# Substitutions in a nanobody against ribosomal protein L7ae

The site on 50S ribosomal protein L7ae from Eubacteriales posed a problem of mixed chemistry. A helix rich in charged side chains lay beside a short strand and a scattering of valines, leucines and isoleucine. A binder had to cover the nonpolar surface while giving nearby charges and backbone groups either a partner or access to water. The binder here was a nanobody (VHH).

Target sequence: MLNKEKAASLLGLAMKAGQVVSGEFSAEKTIRSGKAHLVILSEDASENTRKKFTNMAVWYKVPVTEFLPKADLGRRIGKGERSVAAVTDKNLAEAIKKQLGIQTEA

Starting nanobody: EVQLVESGGGVVQPGGSLRLSCAASGFTFSEFSMSWVRQAPGKGPEWVSWISKSGDRTFYADSVKGRFTISRDNSKNTLYLQMNSLRPEDTALYYCARDGLIVEYLGGKYSSQGTLVTVSS

Structure prediction before any mutation:
């Protein structure tokens, strides 16, 4: 899927703009506070992490998707390995979703 | 366009079993992980189960673990949920959802109605 590189680049841009939180603790707080507009789980997230954040995203009605192995997810946002990140800007979240094909109106 | 059509719901007694099916079209089914989500009357949505794209990994909410089994047949573009030992608290509208679209389905963006499961004596 050629759009994956653009989505990863947009995620990096969102981080540079201060619009990404990462790690389970920070992501959980951000989702619960209503500030998250997209939750990204790494493709290799553990069962416990996937269960926790999928249920939380569903409960708070925040879009959630798998994207990138944890090493790559961390690298794209300038961090070590990360299993979960949340994008806090609605426009950047929608741009990333578009590149990942999770707006399927067409 | 992505289409998911749920079936197999119904009214059963506590302790009974049902098997839900989800027929998928409009995307390459085998390239996406899938979930079951449910919403009880008057309650918020609850994620129920997840299965990897190949079917080799499955995860469950604690409330259904040991009683429900998610599976998929990629050759038939079909997702399943086997529900055993059903309890009244399992009463809900059940949806299947593709990775990345779970909240979109809960928001009513697609024509899917889900399939209703009612567990009552």
């Amino acid at each position: 899927m050629l759009n994956k590189e653009k989505a990863a680049s947009l995620l990096g841009l969102a981080m540079k703009a201060g619009q990404v939180v990462s790690g389970e603790f920070s992501a959980e707080k951000t989702i619960r506070s209503g500030k998250a507009h997209l939750v990204i789980l790494s493709e290799d997230a553990s069962e416990n992490t996937r269960k926790k954040f999928t249920n939380m995203a569903v409960w708070y009605k925040v879009p959630v998707t798998e994207f990138l192995p944890k090493a790559d997810l961390g690298r794209r946002i300038g961090k070590g390995e990360r299993s979960v990140a949340a994008v806090t800007d609605k426009n950047l979240a929608e741009a990333i979703k578009k590149q990942l094909g999770i707006q399927t109106e067409a | 366009e992505v289409q998911l059509v749920e079936s197999g719901g119904g009214v059963v007694q506590p302790g009974g079993s049902l098997r839900l099916s989800c027929a998928a079209s409009g995307f390459t089914f085998s390239e996406f992980s899938m979930s079951w989500v449910r919403q009880a009357p008057g309650k918020g949505p609850e994620w129920v189960s997840w299965i990897s794209k190949s079917g080799d990994r499955t995860f469950y909410a604690d409330s259904v673990k040991g009683r429900f089994t998610i599976s998929r047949d990629n050759s038939k573009n079909t997702l399943y949920l086997q529900m055993n030992s059903l309890r009244p608290e399992d009463t809900a509208l059940y949806y299947c959802a593709r990775d990345g679209l779970i909240v979109e389905y809960l928001g009513g963006k697609y024509s899917s109605q889900g399939t209703l499961v009612t567990v009552s004596s």

Residues are numbered sequentially along each chain, not by an antibody scheme. All structures and binding effects were computed rather than measured, and may be mistaken.

## 1. Phe59→Lys

Phe59→Lys scored far below the starting design. The binder's Phe59 had rested against Glu47 and Arg50 on the target helix, and the lysine variant could not be placed reliably. A ring can cover the carbon stems of charged side chains, whereas lysine probably offered less of that surface and brought a positive charge toward Arg50.

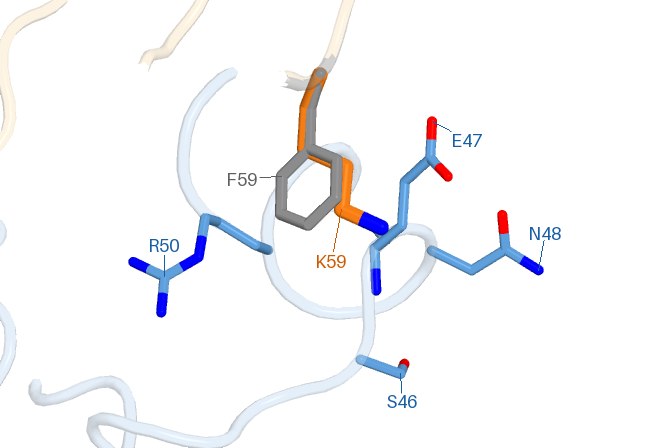
Phe59→Lys laid onto the earlier design's pose, with the old side chain in gray, the new one in orange, and target Ser46, Glu47, Asn48 and Arg50 in blue. The close-ups each come from a single predicted structure, whose polar contacts are dashed; the text counts only contacts that most of the models share.

## 2. Gly100→Phe

Gly100→Phe, in the binder's third hypervariable loop (CDR3), gave a large predicted loss. Gly100 had formed a backbone-to-backbone hydrogen bond with Val64 of the target strand. No dependable pose emerged for the variant, but such close pairing of main chains may have left little room for a side chain.

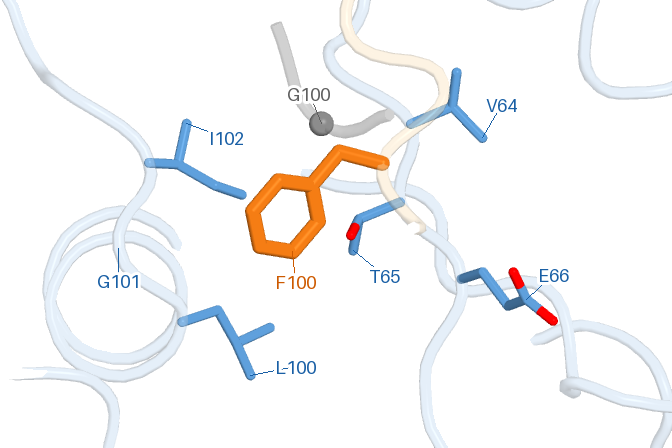
Gly100→Phe beside target Val64, Thr65, Glu66 and Ile102.

## 3. Arg98→Lys

Arg98→Lys was predicted to diminish binding sharply. The binder's arginine had donated a hydrogen bond to the backbone of target Gly101, and with lysine the arrangement of the complex became uncertain. Since the charge was preserved, the reach or hydrogen-bonding geometry of arginine's guanidinium group probably mattered.

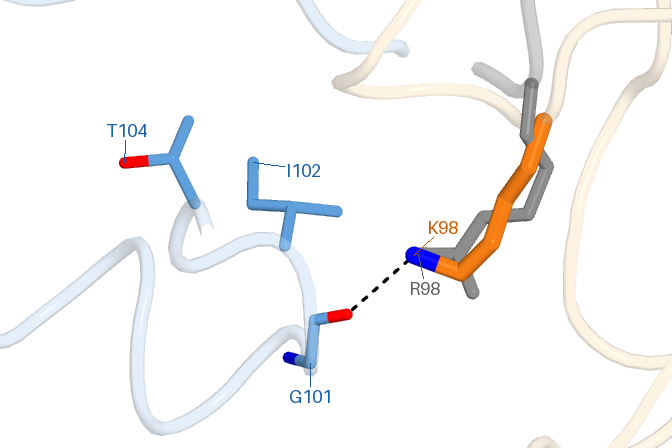
Arg98→Lys with target Gly101, Ile102 and Thr104.

## 4. Trp50→Glu

With Trp50→Glu, the design scored far below the start. The binder's tryptophan had lain against target Arg50. Glutamate could in principle pair with that arginine, but the variant yielded no trustworthy pose. Losing the broad aromatic face and placing an acid near target Glu66 were both plausible costs.

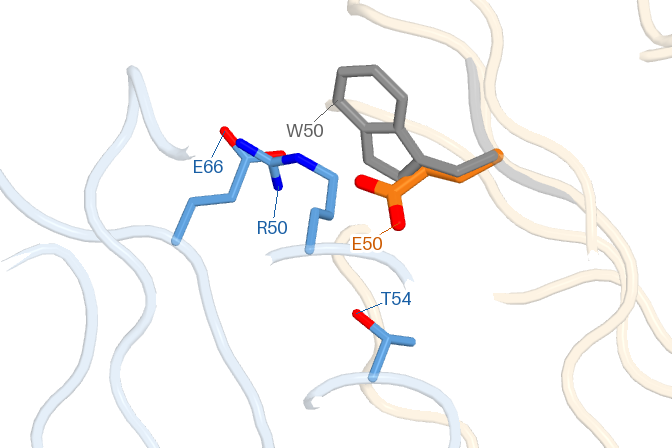
Trp50→Glu superimposed on the earlier design's pose, with target Arg50, Thr54 and Glu66.

## 5. Phe59→Glu

Phe59→Glu brought a predicted loss. It removed the binder ring that had covered target Glu47 and Arg50, and left the binding mode unresolved. Both charge signs had now fared poorly here, suggesting that this patch, although charged, was better served by nonpolar packing.

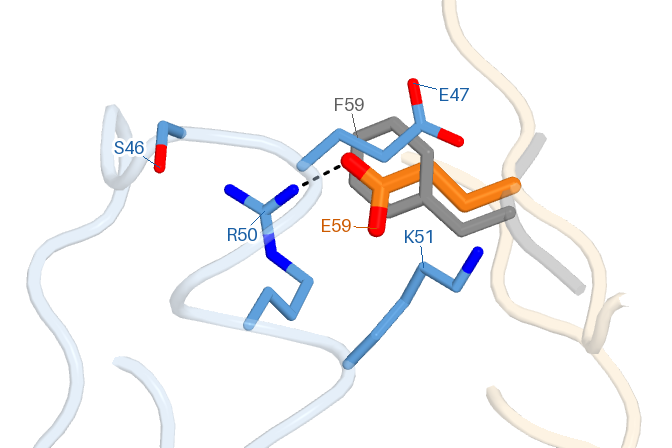
Phe59→Glu near target Ser46, Glu47, Arg50 and Lys51.

## 6. Val103→Glu

Gaining an acid through Val103→Glu, the variant scored below the starting design. The binder's valine had touched target Lys61 and Val62, while glutamate instead met Pro63 and formed a salt bridge with Lys97. Binder Trp47 also gained contact with target Val58.

However, binder Glu104 lost its own salt bridge to Lys97, and binder Asp99 lost its hydrogen bond to the backbone of target Glu66. The new ion pair therefore seemed only to replace an existing one, at some cost along the strand.

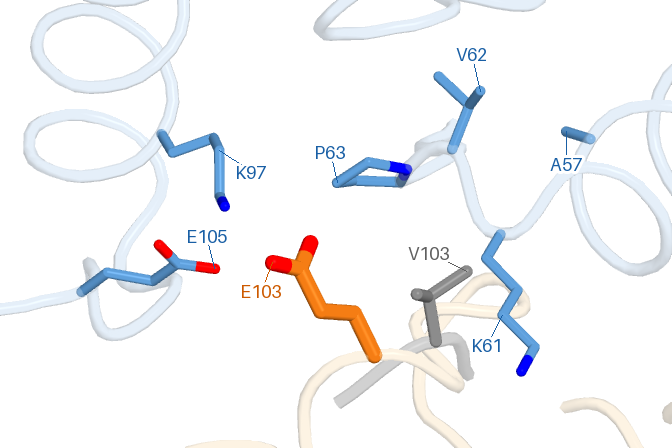
Val103→Glu among target Lys61, Val62, Pro63 and Lys97.

## 7. Gly100→Tyr

Gly100→Tyr was predicted to diminish binding. The variant had no well-defined pose, so the fate of the backbone bond to target Val64 was unknown. As with phenylalanine, crowding against the strand was a reasonable explanation, although the loss was smaller.

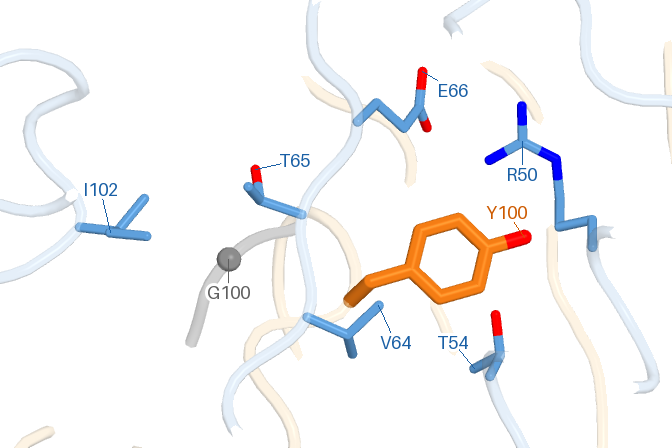
Gly100→Tyr laid onto the earlier design's pose, with target Thr54, Val64, Thr65 and Glu66.

## 8. Ile102→Phe

Ile102→Phe in the binder produced a predicted loss. Isoleucine had packed against Val58 on the target helix, and the variant could not be positioned with confidence. Both side chains are hydrophobic, so the difference probably lay in shape, with the larger, flat ring fitting less well than a branched chain.

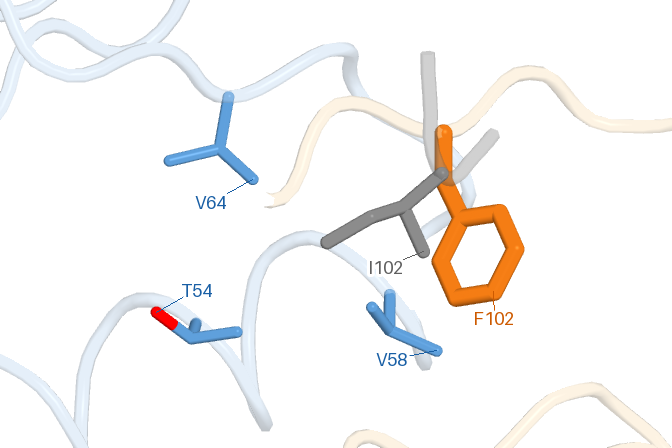
Binder Ile102→Phe with target Thr54, Val58 and Val64.

## 9. Asp99→Asn

Asp99→Asn scored far below the starting design. The binder's aspartate had nestled against target Thr65 and Glu66, hydrogen bonding to the former and to the backbone of the latter, despite the like charge of Glu66. The amide removed that repulsion but gave no reliable complex. Asparagine exchanges an acceptor oxygen for a donor group, which may have spoiled the bonding pattern.

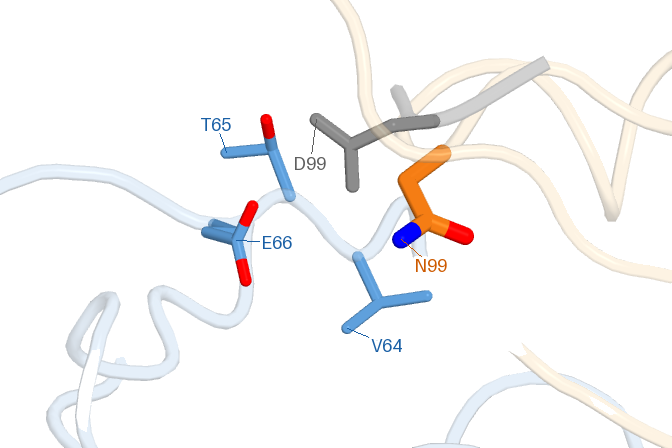
Asp99→Asn alongside target Val64, Thr65 and Glu66.

## 10. Gly100→Val

Gly100→Val led to a predicted loss. Valine packed against target Thr54 and Val64, but this took the place of glycine's backbone hydrogen bond to Val64, and neighboring binder Asp99 lost its bond to the backbone of target Glu66. The added nonpolar contact apparently did not repay the disturbed pairing with the strand.

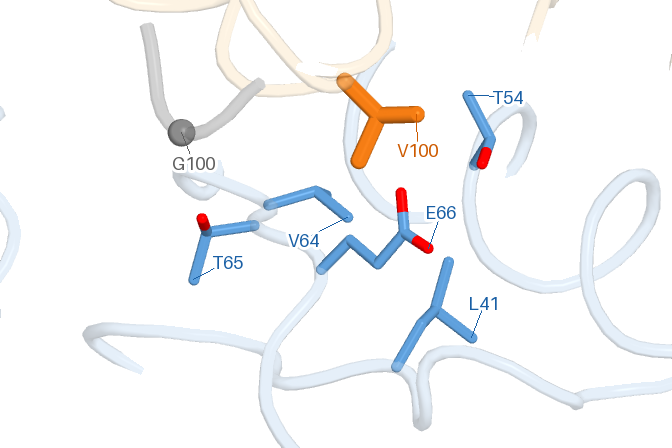
Gly100→Val with the old binder laid onto the new pose, near target Leu41, Thr54, Val64 and Glu66.

## 11. Gly100→Gln

Gly100→Gln was predicted to diminish binding greatly. Where glycine had paired with target Val64, the variant offered no pose firm enough to interpret. Aromatic, branched and flexible polar replacements had all scored below glycine, and the losses did not follow size, suggesting that the absence of a side chain was what mattered. The starting design remained the best design so far.

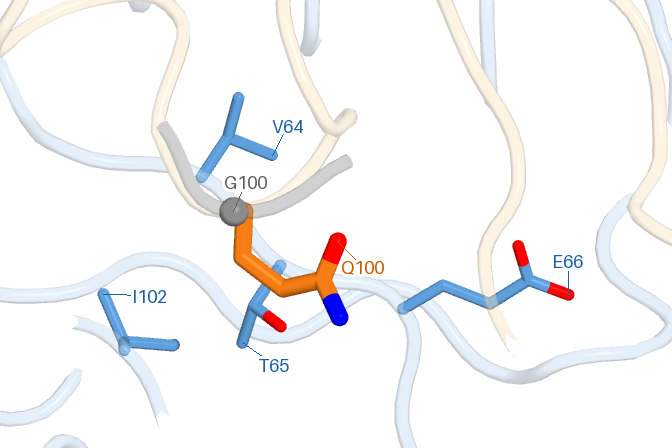
Gly100→Gln near target Val64, Thr65, Glu66 and Ile102.

## 12. Trp50→Tyr

Trp50→Tyr gave a predicted gain. Tyrosine kept an aromatic ring against target Arg50 and added a hydrogen bond to target Glu66, a combination that probably explained its advantage over both tryptophan and glutamate.

Elsewhere, binder Tyr110 gained a hydrogen bond to the backbone of target Gln103, and binder Asp99 no longer lay close to the charge of Glu66. Binder Trp47 lost its backbone hydrogen bond to target Asn55. The substitution was carried forward in the new best design so far.

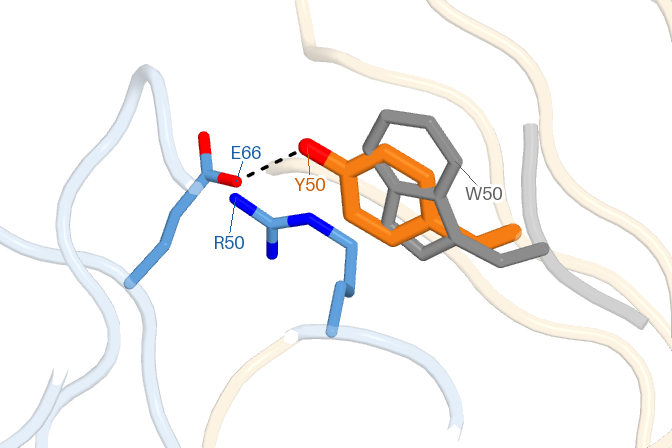
Trp50→Tyr with target Arg50 and Glu66.

## 13. Glu104→Ala

Glu104→Ala scored below the Tyr50 design. The binder's glutamate had formed a salt bridge with target Lys97 and touched target Thr104, whereas alanine made no lasting contact. Binder Arg57 gained contact with target Asp44, but packing was lost between binder Pro45 and target Val58 and between binder Asp99 and target Thr65, as was the bond from binder Tyr110 to target Gln103. The loss could have reflected the missing ion pair, these wider shifts, or both.

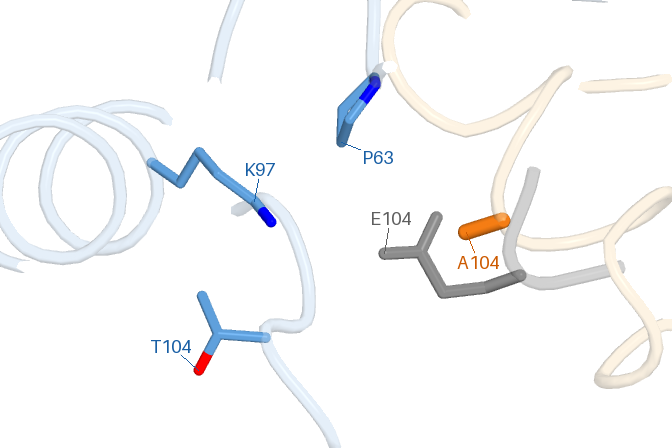
Glu104→Ala near target Pro63, Lys97 and Thr104.

## 14. Arg98→Leu

Arg98→Leu caused a large predicted loss against the best design so far. Leucine could not replace the side-chain hydrogen bond to the backbone of target Gly101 and found no stable partner. Binder Phe32 also left target Leu2, and binder Asp99 again approached the like charge of target Glu66, although binder Lys109 gained a bond to the backbone of target Thr104. Together with the lysine result, this suggested that neither charge nor bulk alone could stand in for arginine.

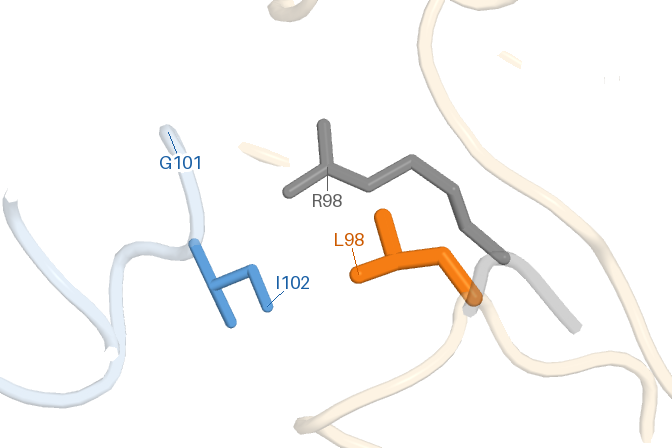
Arg98→Leu beside target Gly101 and Ile102.

## 15. Tyr110→Phe

Tyr110→Phe was predicted to boost binding greatly. Removing the hydroxyl eliminated the binder's hydrogen bond to the backbone of target Gln103, and phenylalanine made no persistent contact with the target.

New contacts appeared elsewhere. Binder Glu31 and Lys53 formed salt bridges with target Lys4 and Glu43, respectively, and binder Arg57 settled against target Asp44. In exchange, binder Pro45 and Trp47 lost their packing with target Val58 and Thr54, and binder Asp62 lost its salt bridge to target Lys51. Releasing the hydroxyl's bond may have let the nanobody shift to a more favorable position, but the local contacts did not explain the gain. This variant, carrying Trp50→Tyr/Tyr110→Phe, became the best design so far.

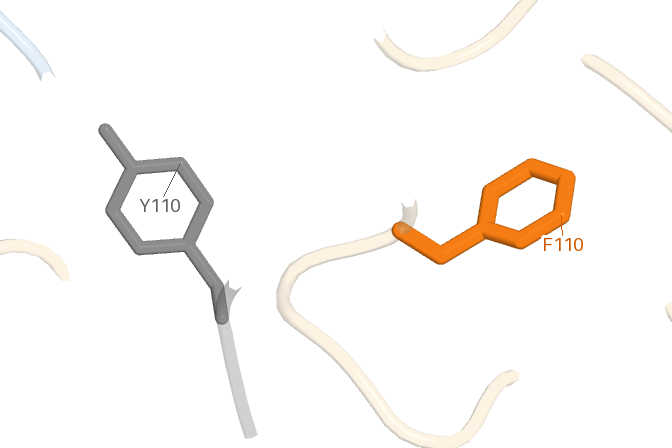
Tyr110→Phe with the old binder laid onto the new pose and no target residue near enough to be drawn.

## 16. Phe32→Tyr

Phe32→Tyr scored far below the best design so far. The binder's phenylalanine had packed against target Leu2 and Ile102, while tyrosine instead hydrogen bonded to the backbone of target Leu100. Binder Val103 lost contact with target Ala57 and Val64, and binder Arg57 came near the like charge of target Arg50.

Target Lys51 gained a hydrogen bond with the backbone of binder Tyr60 and a salt bridge with binder Asp62. The new polar contacts were apparently a poor trade for hydrophobic packing.

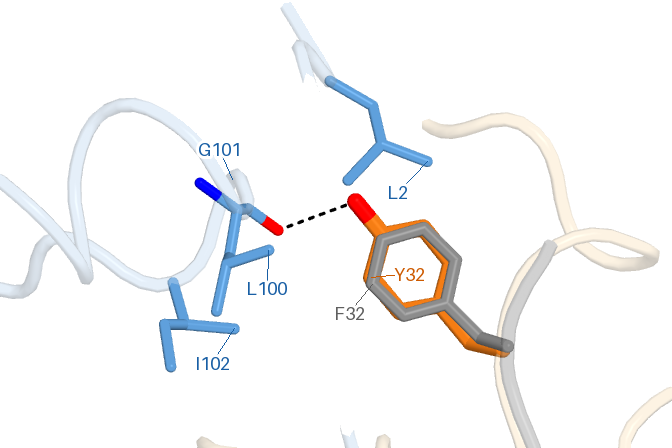
Phe32→Tyr among target Leu2, Leu100, Gly101 and Ile102.

## 17. Lys109→Arg

Lys109→Arg left predicted binding essentially unchanged. Neither side chain held a consistent contact with the target, which fitted a neutral exchange of one positive residue for another. The substitution was not kept.

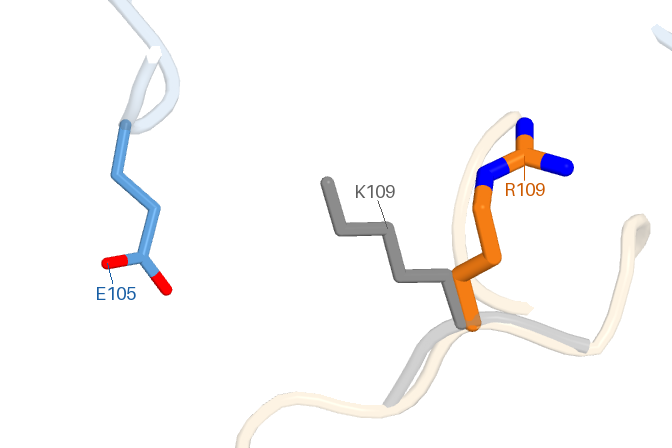
Lys109→Arg near target Glu105.

## The final design and what the predictions favored

The best design overall carried Trp50→Tyr/Tyr110→Phe. It scored far above the start and had a confidently predicted interface.

Final nanobody: EVQLVESGGGVVQPGGSLRLSCAASGFTFSEFSMSWVRQAPGKGPEWVSYISKSGDRTFYADSVKGRFTISRDNSKNTLYLQMNSLRPEDTALYYCARDGLIVEYLGGKFSSQGTLVTVSS

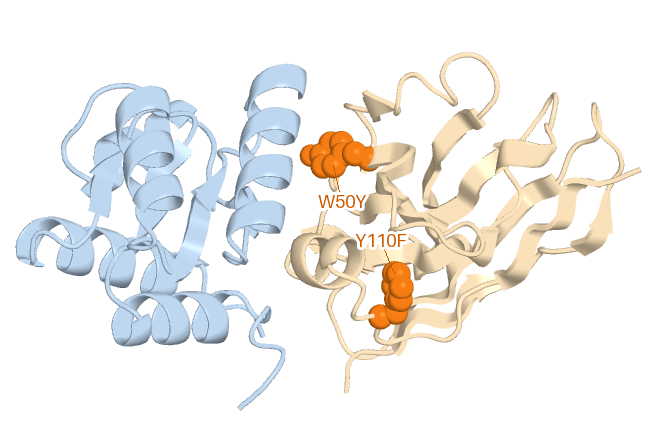
The whole final complex, with the target in pale blue, the binder in pale orange, and the side chains of Tyr50 and Phe110 as orange spheres.

Against the target's charged helix, the predictions favored aromatic binder residues: Phe59 over target Glu47 and Arg50, and Tyr50 against Arg50 with its hydroxyl reaching target Glu66. At the target's backbone they favored specific polar groups, with binder Asp99 at Thr65 and Glu66 and binder Arg98 at Gly101. Even conservative replacements of those two brought large predicted losses.

Nonpolar patches were best matched by nonpolar side chains, with binder Phe32 on target Leu2 and Ile102, and binder Val103 on target Ala57, Val58 and Val64. The binder's Gly100, Ile102 and Glu104 were also preferred to every replacement tried, although their earlier contacts were absent from the final model. Phenylalanine was favored over tyrosine at binder position 110, apparently through an indirect effect.

The predictions disfavored charges in place of the binder's rings at 50 and 59, each side chain tried at 100, a larger ring at 102, and trading nonpolar packing at 32 or 103 for a new hydrogen bond or salt bridge.